# Mutating a nanobody against a Rieske 2Fe-2S domain-containing protein

The target is a Rieske 2Fe-2S domain-containing protein from Betaproteobacteria.

Target sequence: MPWKKVCSLNDLEKDQIAEFDVQGVLVAVVRGENQPVVIPPMCPHLEEPLCEGVCDGRTLTCHKHLWQWDLETGNPMGLAQKPLKRYDSKVEGDTLFALIDQEILYDYE

Starting nanobody, numbered sequentially along the chain: QVQLQESGGGLVQAGGSLRLSCAASGRTDRLREMGWFRQAPGKEREFVAAVSRYGVKIYYADSVKGRFTISRDNAKNTVFLQMNSLKPEDTAVYYCAGKRLFGGKYGEEDFDYWGKGTQVTVSS

A model of the two together, with the target as the first chain:
Amino acid sequence: MPWKKVCSLNDLEKDQIAEFDVQGVLVAVVRGENQPVVIPPMCPHLEEPLCEGVCDGRTLTCHKHLWQWDLETGNPMGLAQKPLKRYDSKVEGDTLFALIDQEILYDYE
Amino acid sequence: QVQLQESGGGLVQAGGSLRLSCAASGRTDRLREMGWFRQAPGKEREFVAAVSRYGVKIYYADSVKGRFTISRDNAKNTVFLQMNSLKPEDTAVYYCAGKRLFGGKYGEEDFDYWGKGTQVTVSS
Repeated sequence: MPWKKVCSLNDLEKDQIAEFDVQGVLVAVVRGENQPVVIPPMCPHLEEPLCEGVCDGRTLTCHKHLWQWDLETGNPMGLAQKPLKRYDSKVEGDTLFALIDQEILYDYE
Repeated sequence: QVQLQESGGGLVQAGGSLRLSCAASGRTDRLREMGWFRQAPGKEREFVAAVSRYGVKIYYADSVKGRFTISRDNAKNTVFLQMNSLKPEDTAVYYCAGKRLFGGKYGEEDFDYWGKGTQVTVSS
């Protein structure tokens, strides 16, 4: 499975959430205190954009119902009842890559 | 498939105020951010302000901070630019612009949809 370029690290501010189109798959990138994390753009809880949320270095908080996740593990925190799914990612030089076979989607009941 | 229509431009004296509106229609679900650029005669089109879909994230060019306020009415898919303390150097064609992707860069090439522009003229 091919590693796909997502962005330059120069396109990311610390604790910012930005969206990128990776060969037709929309992803969000969160640059916390560690390596950037590549995630589906919508919240696991409801189809709401995570880009309107907040990162505080390690924790991602969705703006709508304040579900939270540990960015490094995807583990739910506080009120969250579903994990945060993530694409495998790596940094080579100044470039962020993600392993994208197919778009990751959540099932909303 | 997104259409952007500006209104509210005109002639105003220095120190005055003006409110621009931009109505979005069509596939507005494709807009993560909306904003404003301006182009003075003989100059490059420059970024003015942007606001995210839910109004949580707001950005201003340094030249307009404290004088201009951007806001958004999601029920009407409309973005506003309140321009106070206007100066002659604010004279320009103001363009509404739409951004498909949240964040990243805010250059002219990073916005995907454009309105026709509305003239703002600030006289001495």

All structures and binding outcomes here are computed predictions, not measurements.

## p.Tyr54Phe + p.Leu101Ser

The binder's Tyr54, in CDR2, hydrogen-bonds to target Glu48 and lies against Pro49, Glu52 and His63. Its Leu101, in CDR3, rests on target Glu19 and Phe20. What happens when they become phenylalanine and serine?

The variant ranks far lower than the start, and no reliable complex emerges. Phenylalanine lacks tyrosine's hydroxyl and serine offers little nonpolar surface, so either mutation could be responsible.

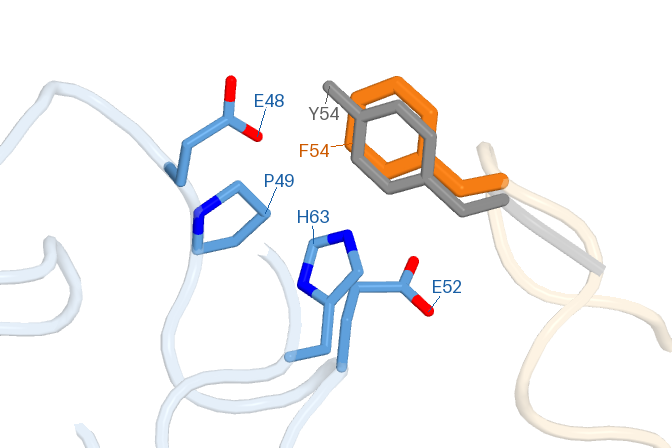
The p.Tyr54Phe site, with the old side chain gray, the new one orange, and target Glu48, Pro49, Glu52 and His63 blue. Throughout, dashed lines are the polar contacts of just the one model drawn; the text follows the consensus of the predictions, so the two can differ.

## p.Gly103Trp

Gly103, in the binder's CDR3, only grazes target Ala18. How does tryptophan fare there?

It is predicted to be harmful relative to the start. The ring settles on Ala18 and binder Val56 meets target His63, but binder Tyr54 loses its hold on target Glu48 and His63. Bulk in CDR3 may disturb how CDR2 sits.

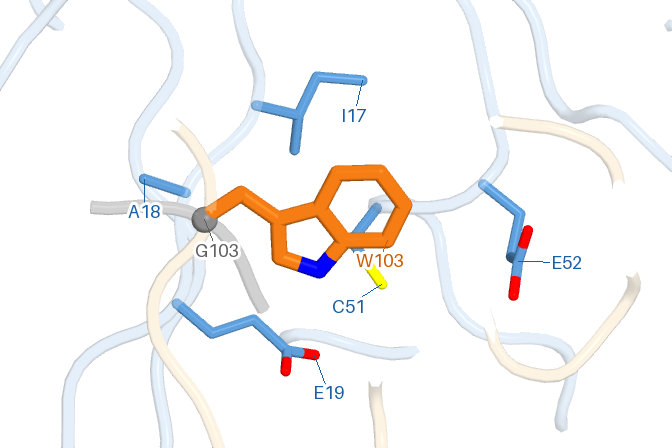
The p.Gly103Trp site with target Ile17, Ala18 and Glu19.

## p.Val56Ile

The binder's Val56, in CDR2, just brushes target Glu52. What does isoleucine's extra carbon do?

It brings a predicted gain over the start, and this variant becomes the current lead. Ile56 lies against target His63, so the longer side chain probably helps by covering part of that ring.

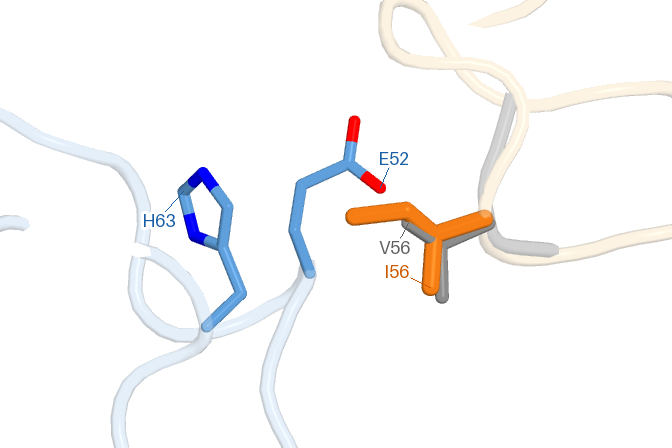
A view of p.Val56Ile beside target Glu52 and His63.

## p.Tyr54Arg + p.Phe102Gln

Binder Tyr54 hydrogen-bonds to target Glu48. In CDR3, Phe102 pairs its backbone with that of target Glu19 and touches Pro49, Cys51 and Glu52. What if these aromatics become arginine and glutamine?

Predicted affinity is higher, and both mutations join the current lead. Arg54 forms a salt bridge with target Glu48 while keeping contact with Glu52 and His63. Gln102 preserves the backbone pairing and adds a hydrogen bond to the backbone of target Cys51. Both plausibly suit this acidic, polar surface, though their contributions cannot be separated.

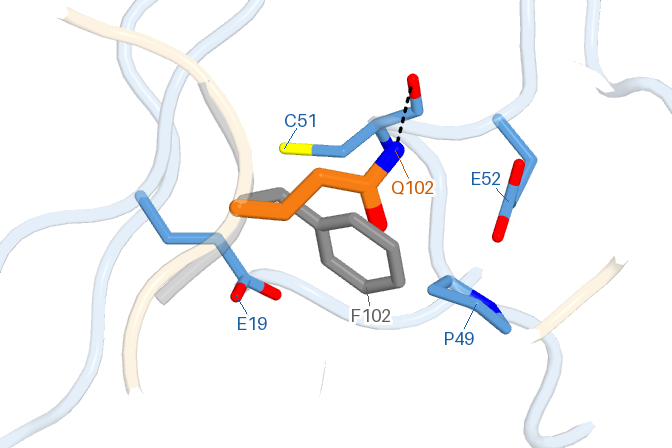
The p.Phe102Gln site among target Glu19, Pro49, Cys51 and Glu52.

## p.Arg54Pro + p.Ile56Val

Binder Arg54 pairs with target Glu48, and binder Ile56 leans on target His63. How do proline and valine compare?

They rank lower than the current lead. Pro54 touches only target Glu52, Val56 scarcely reaches the target, and binder residues 53 and 54 lose their backbone hydrogen bonds to Glu52. Proline has neither a charge nor a backbone NH, which may explain part of the loss despite new CDR3 contacts.

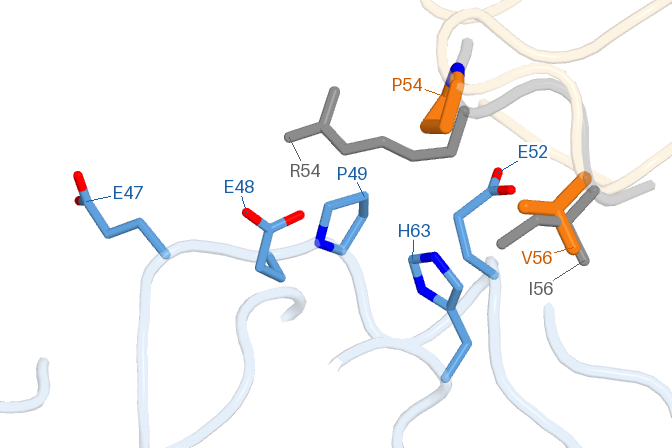
A view of p.Arg54Pro + p.Ile56Val with target Glu48, Glu52 and His63.

## p.Gly104Glu

The binder's Gly104, in CDR3, makes glancing contact with target Asp11, Gln16 and Ala18. What follows from placing glutamate there?

A large predicted loss follows, with no dependable placement of the nanobody. A negative charge near Asp11 may be unfavorable, or the loop may need glycine's flexibility.

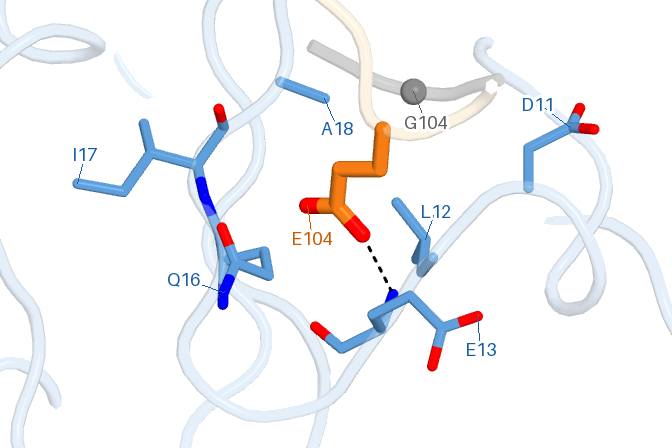
The p.Gly104Glu site near target Asp11, Gln16 and Ala18.

## p.Leu101Phe

Binder Leu101 sits against target Glu19 and Phe20. What is the effect of phenylalanine, a larger hydrophobic residue?

Predicted affinity is far lower than for the current lead. Phe101 contacts target Glu19, Asp21 and Leu26 but leaves Phe20. Binder Arg100 loses its salt bridge to target Asp21, and binder Lys105 its packing against target Asp11. The rigid ring seems to fit poorly and displace its neighbors.

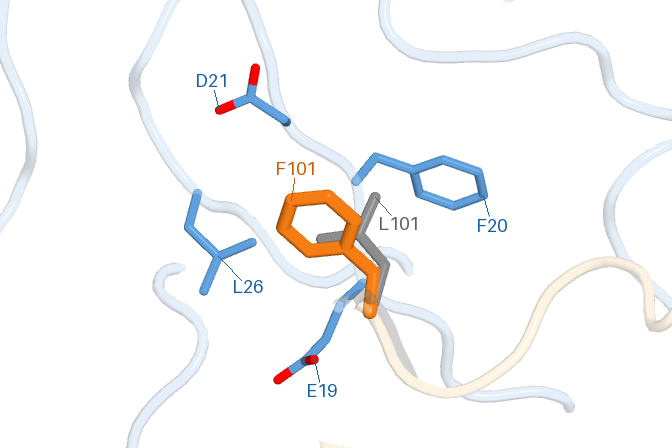
A view of p.Leu101Phe with target Glu19, Phe20, Asp21 and Leu26.

## p.Ser52Lys + p.Ile56Tyr

In the binder's CDR2, Ser52 hydrogen-bonds to target Glu52 and Ile56 touches target His63. What do lysine and tyrosine do in their places?

The pair is predicted to be harmless, but offers no gain and is not kept. The nanobody shifts: Lys52 bonds to target Gln16, Tyr56 finds no lasting partner, and Arg54 moves its salt bridge from target Glu48 to Glu52. New packing of CDR1's Arg32 against target Pro49 and Cys51 may offset what is lost.

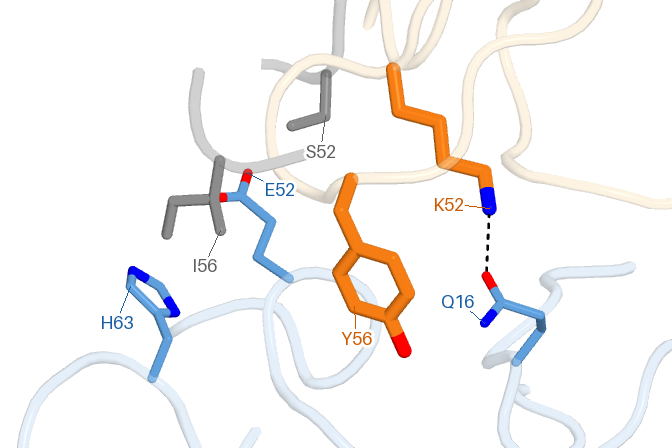
The p.Ser52Lys + p.Ile56Tyr sites with target Gln16, Glu52 and His63.

## p.Arg53Ile + p.Ile56Val

The binder's Arg53, in CDR2, bonds to target Glu52 through its backbone, while its Ile56 rests on target His63. What if the first becomes isoleucine and the second returns to valine?

This variant ranks higher and becomes the current lead. Ile53 keeps the backbone bond, and Val56 now lies against both Glu52 and His63 of the target. Since isoleucine outranks valine at 56 in the starting design, Ile53 may be reshaping the loop, but it is not tested alone.

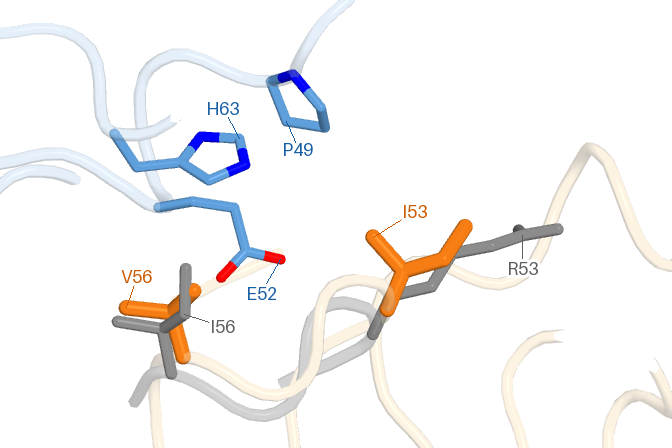
A view of p.Arg53Ile + p.Ile56Val beside target Pro49, Glu52 and His63.

## p.Ile53Trp + p.Gly103Ser

Binder Ile53 has its backbone bond to target Glu52, and binder Gly103 skims target Ile17 and Ala18. How does enlarging them to tryptophan and serine turn out?

The result is a predicted loss. Trp53 reaches target Met42 and Pro49, and the Ser103 backbone bonds to target Gln16. However, binder Leu101 and Gln102 lose packing against target Asp21 and Glu19, respectively, suggesting that the additions cost CDR3 its fit.

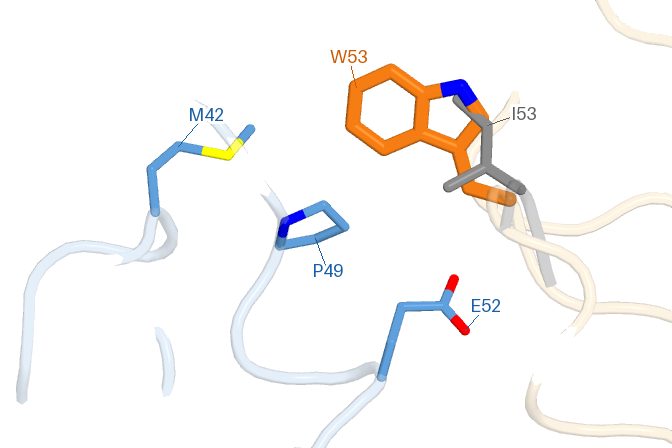
The p.Ile53Trp site with target Met42, Pro49 and Glu52.

## p.Ile53Trp + p.Gly104Glu

What if tryptophan again replaces binder Ile53, next to target Glu52, while glutamate replaces binder Gly104, near target Asp11, Gln16 and Ala18?

The combination is predicted to be very harmful and yields no trustworthy complex. Glu104 is a suspect given its earlier result, although tryptophan may contribute.

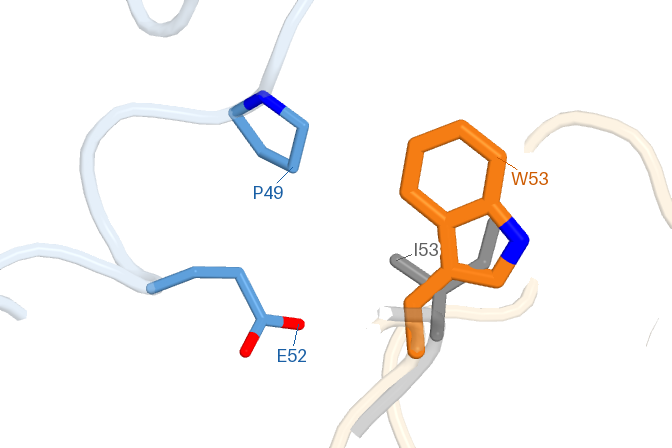
A view of p.Ile53Trp beside target Pro49 and Glu52.

## p.Gln102Phe + p.Gly104Glu

Binder Gln102 hydrogen-bonds with target Glu19 and Cys51, and binder Gly104 lies close to target Asp11. How does restoring phenylalanine at 102 combine with glutamate at 104?

It ranks far lower than the current lead, and the binding geometry is uncertain. Phenylalanine cannot make glutamine's side-chain hydrogen bond, but Glu104 could account for the loss by itself.

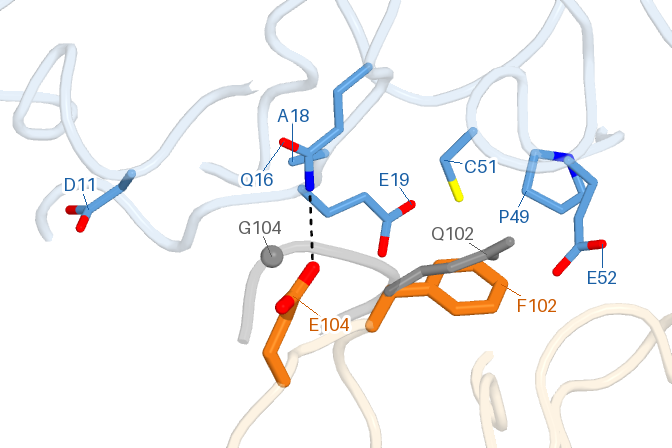
The p.Gln102Phe + p.Gly104Glu sites with target Asp11, Glu19 and Cys51.

## p.Arg54Lys + p.Gly103Arg

Binder Arg54 forms a salt bridge with target Glu48, while binder Gly103 lightly meets target Ile17 and Ala18. What comes of lysine at 54 and arginine at 103?

Predicted affinity is lower. Lys54 retains arginine's contacts, and Arg103 engages target Gln16, Glu19 and Phe20. Yet binder Leu101 leaves target Asp21, and binder Gln102 loses its bond to target Cys51. This hints at crowding in CDR3, without clearing lysine.

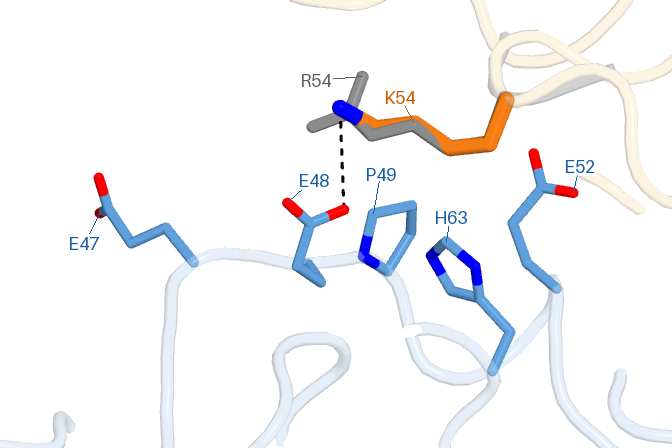
A view of p.Arg54Lys among target Glu48, Pro49, Glu52 and His63.

## p.Ile53Gly + p.Gly103Leu

Suppose binder Ile53, backbone-bonded to target Glu52, shrinks to glycine, while binder Gly103, at the edge of target Ile17 and Ala18, grows to leucine. Where does that rank?

It ranks far lower than the current lead. Binder Gly53 keeps the bond, and Leu103 reaches target Gln16 and Phe20, but again Leu101 parts from target Asp21 and Gln102 loses its bond to target Cys51. A looser CDR2 might compound a crowded CDR3, though the contacts do not explain the size of the drop.

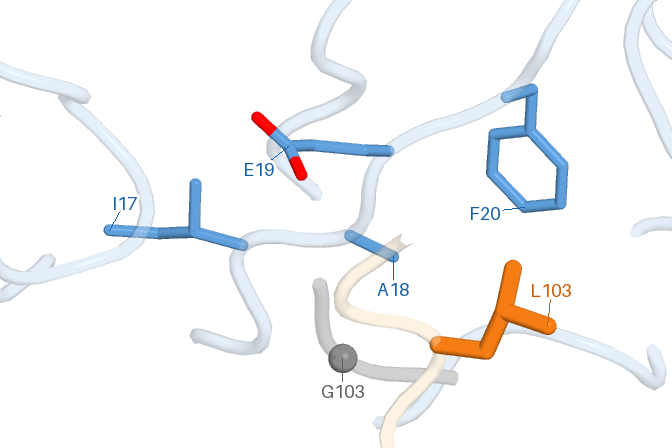
The p.Gly103Leu site along target Ile17, Ala18, Glu19 and Phe20.

## p.Lys57Gly + p.Leu101Ile

The binder's Lys57, in CDR2, lies on target Glu52 and bonds to the backbone of target Gly53. Its Leu101 covers target Glu19, Phe20, Asp21 and Leu26. How do glycine and isoleucine perform instead?

They bring a large predicted loss, with no credible bound arrangement. Glycine removes the side chain that made lysine's contacts, and isoleucine branches closer to the backbone than leucine. Either could matter.

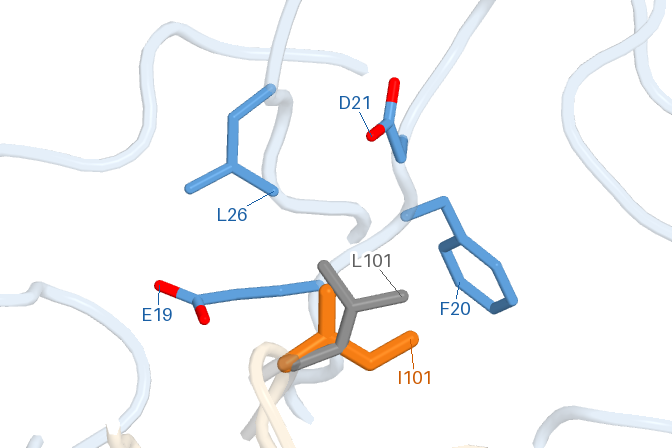
A view of p.Leu101Ile with target Glu19, Phe20, Asp21 and Leu26.

## p.Gly104Glu

Binder Gly104 still only brushes target Asp11, Gln16 and Ala18. What does glutamate do alone, now that the current lead carries Ile53 and Val56?

It is predicted to be harmful, though less severely than before. Glu104 settles against target Gln16, while binder Leu101 loses touch with target Asp21. The side chain can therefore fit in the model, but probably at a cost in loop shape or charge repulsion.

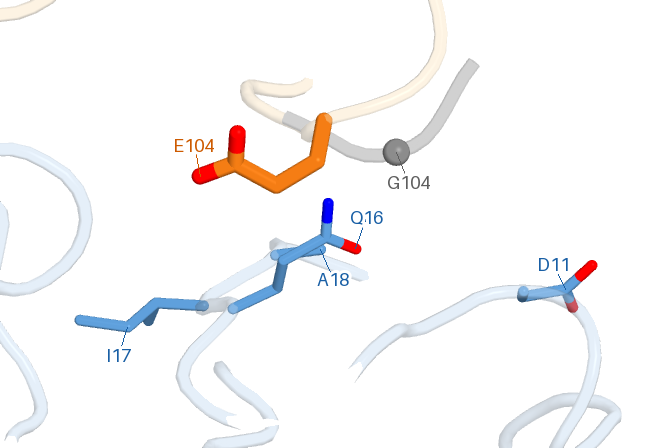
The p.Gly104Glu site beside target Asp11, Gln16, Ile17 and Ala18.

## p.Ser52Gly + p.Lys105Thr

Binder Ser52 hydrogen-bonds to target Glu52, and CDR3's Lys105 forms a salt bridge with target Asp11. What happens with glycine and threonine?

Predicted affinity is much lower. Gly52 makes no consistent contact, and Thr105 touches Asp11 without pairing charges. Binder Ile53 and Arg54 lose their backbone bonds to target Glu52, and Arg54 switches its salt bridge from target Glu48 to Glu52. Removing a polar anchor from both loops at once may be too much to absorb.

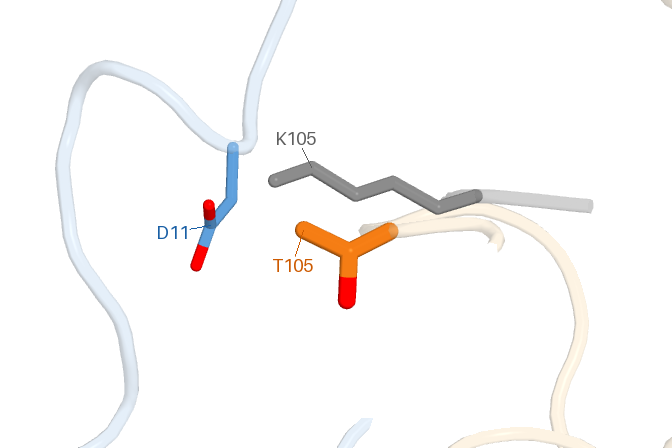
A view of p.Lys105Thr next to target Asp11.

## p.Arg100Thr

Arg100, in the binder's CDR3, lies against target Asp21 and forms a salt bridge with it. How does threonine compare?

It ranks about the same, so the current lead stays. Thr100 only grazes target Glu19. The lost salt bridge apparently adds little, perhaps because water competes for both charges.

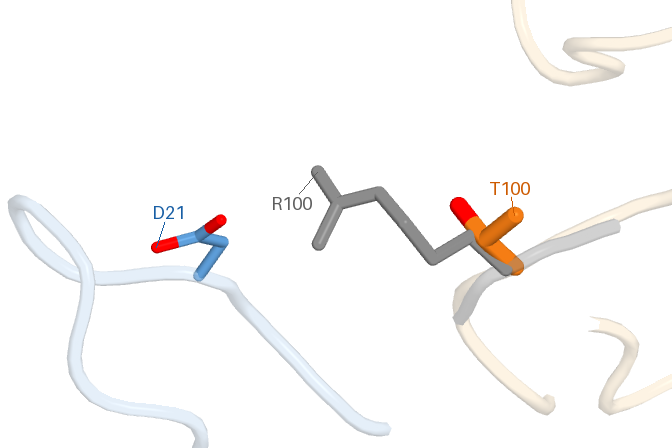
The p.Arg100Thr site with target Asp21.

## p.Arg54Glu + p.Leu101Trp

Binder Arg54 pairs with target Glu48, and binder Leu101 nestles among target Glu19, Phe20, Asp21 and Leu26. What do glutamate and tryptophan bring?

They are predicted to be very harmful, and the nanobody cannot be placed with confidence. Glu54 would face an acidic patch, and Trp101 is even larger than the phenylalanine tried earlier. Repulsion and crowding are both plausible.

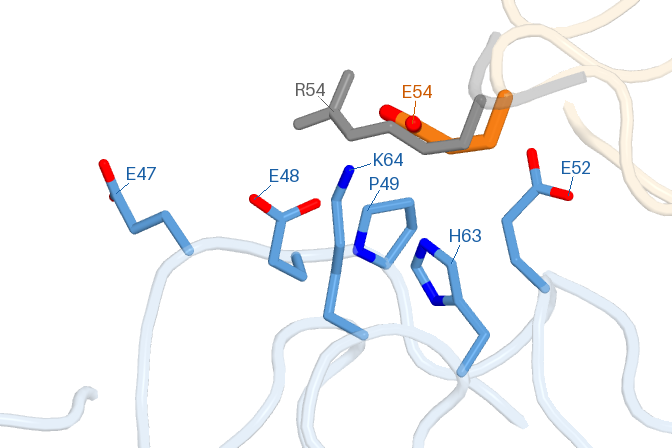
A view of p.Arg54Glu near target Glu47, Glu48, Glu52 and His63.

## The final design: p.Arg53Ile + p.Tyr54Arg + p.Phe102Gln

The best design overall ranks far higher than the start and has a confidently predicted interface. Position 56 ends as the original valine.

Final sequence: QVQLQESGGGLVQAGGSLRLSCAASGRTDRLREMGWFRQAPGKEREFVAAVSIRGVKIYYADSVKGRFTISRDNAKNTVFLQMNSLKPEDTAVYYCAGKRLQGGKYGEEDFDYWGKGTQVTVSS

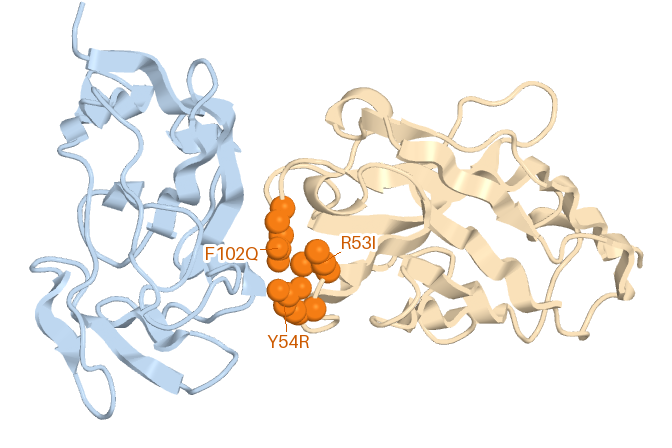
The final complex, with the target pale blue, the binder pale orange, and p.Arg53Ile + p.Tyr54Arg + p.Phe102Gln as orange spheres.

## What does this target want from a binder?

The predictions favor positive charges and hydrogen-bond donors placed against the target's acidic residues. In CDR2, that means Arg54 opposite target Glu48, with Ser52, Lys57 and the backbone of residues 53 and 54 gathered around target Glu52. Branched aliphatic residues suit binder positions 53 and 56, the latter resting on target His63.

In CDR3, they favor leucine at 101 against target Phe20 and Leu26, and glutamine at 102, bonding to the backbones of target Glu19 and Cys51. Glycine is preferred at 103 and 104: every variant replacing either ranks lower, even when it adds contacts. Binder Arg32 and Lys105 supply salt bridges to target Glu19 and Asp11, though neither is tested alone, while the one from Arg100 appears dispensable.

The predictions argue against replacing Leu101, adding bulk at 103 or putting glutamate at 104. On the weaker evidence of paired mutations, they also discourage proline or glutamate at binder position 54, and trimming the binder's Ser52, Lys57 or Lys105.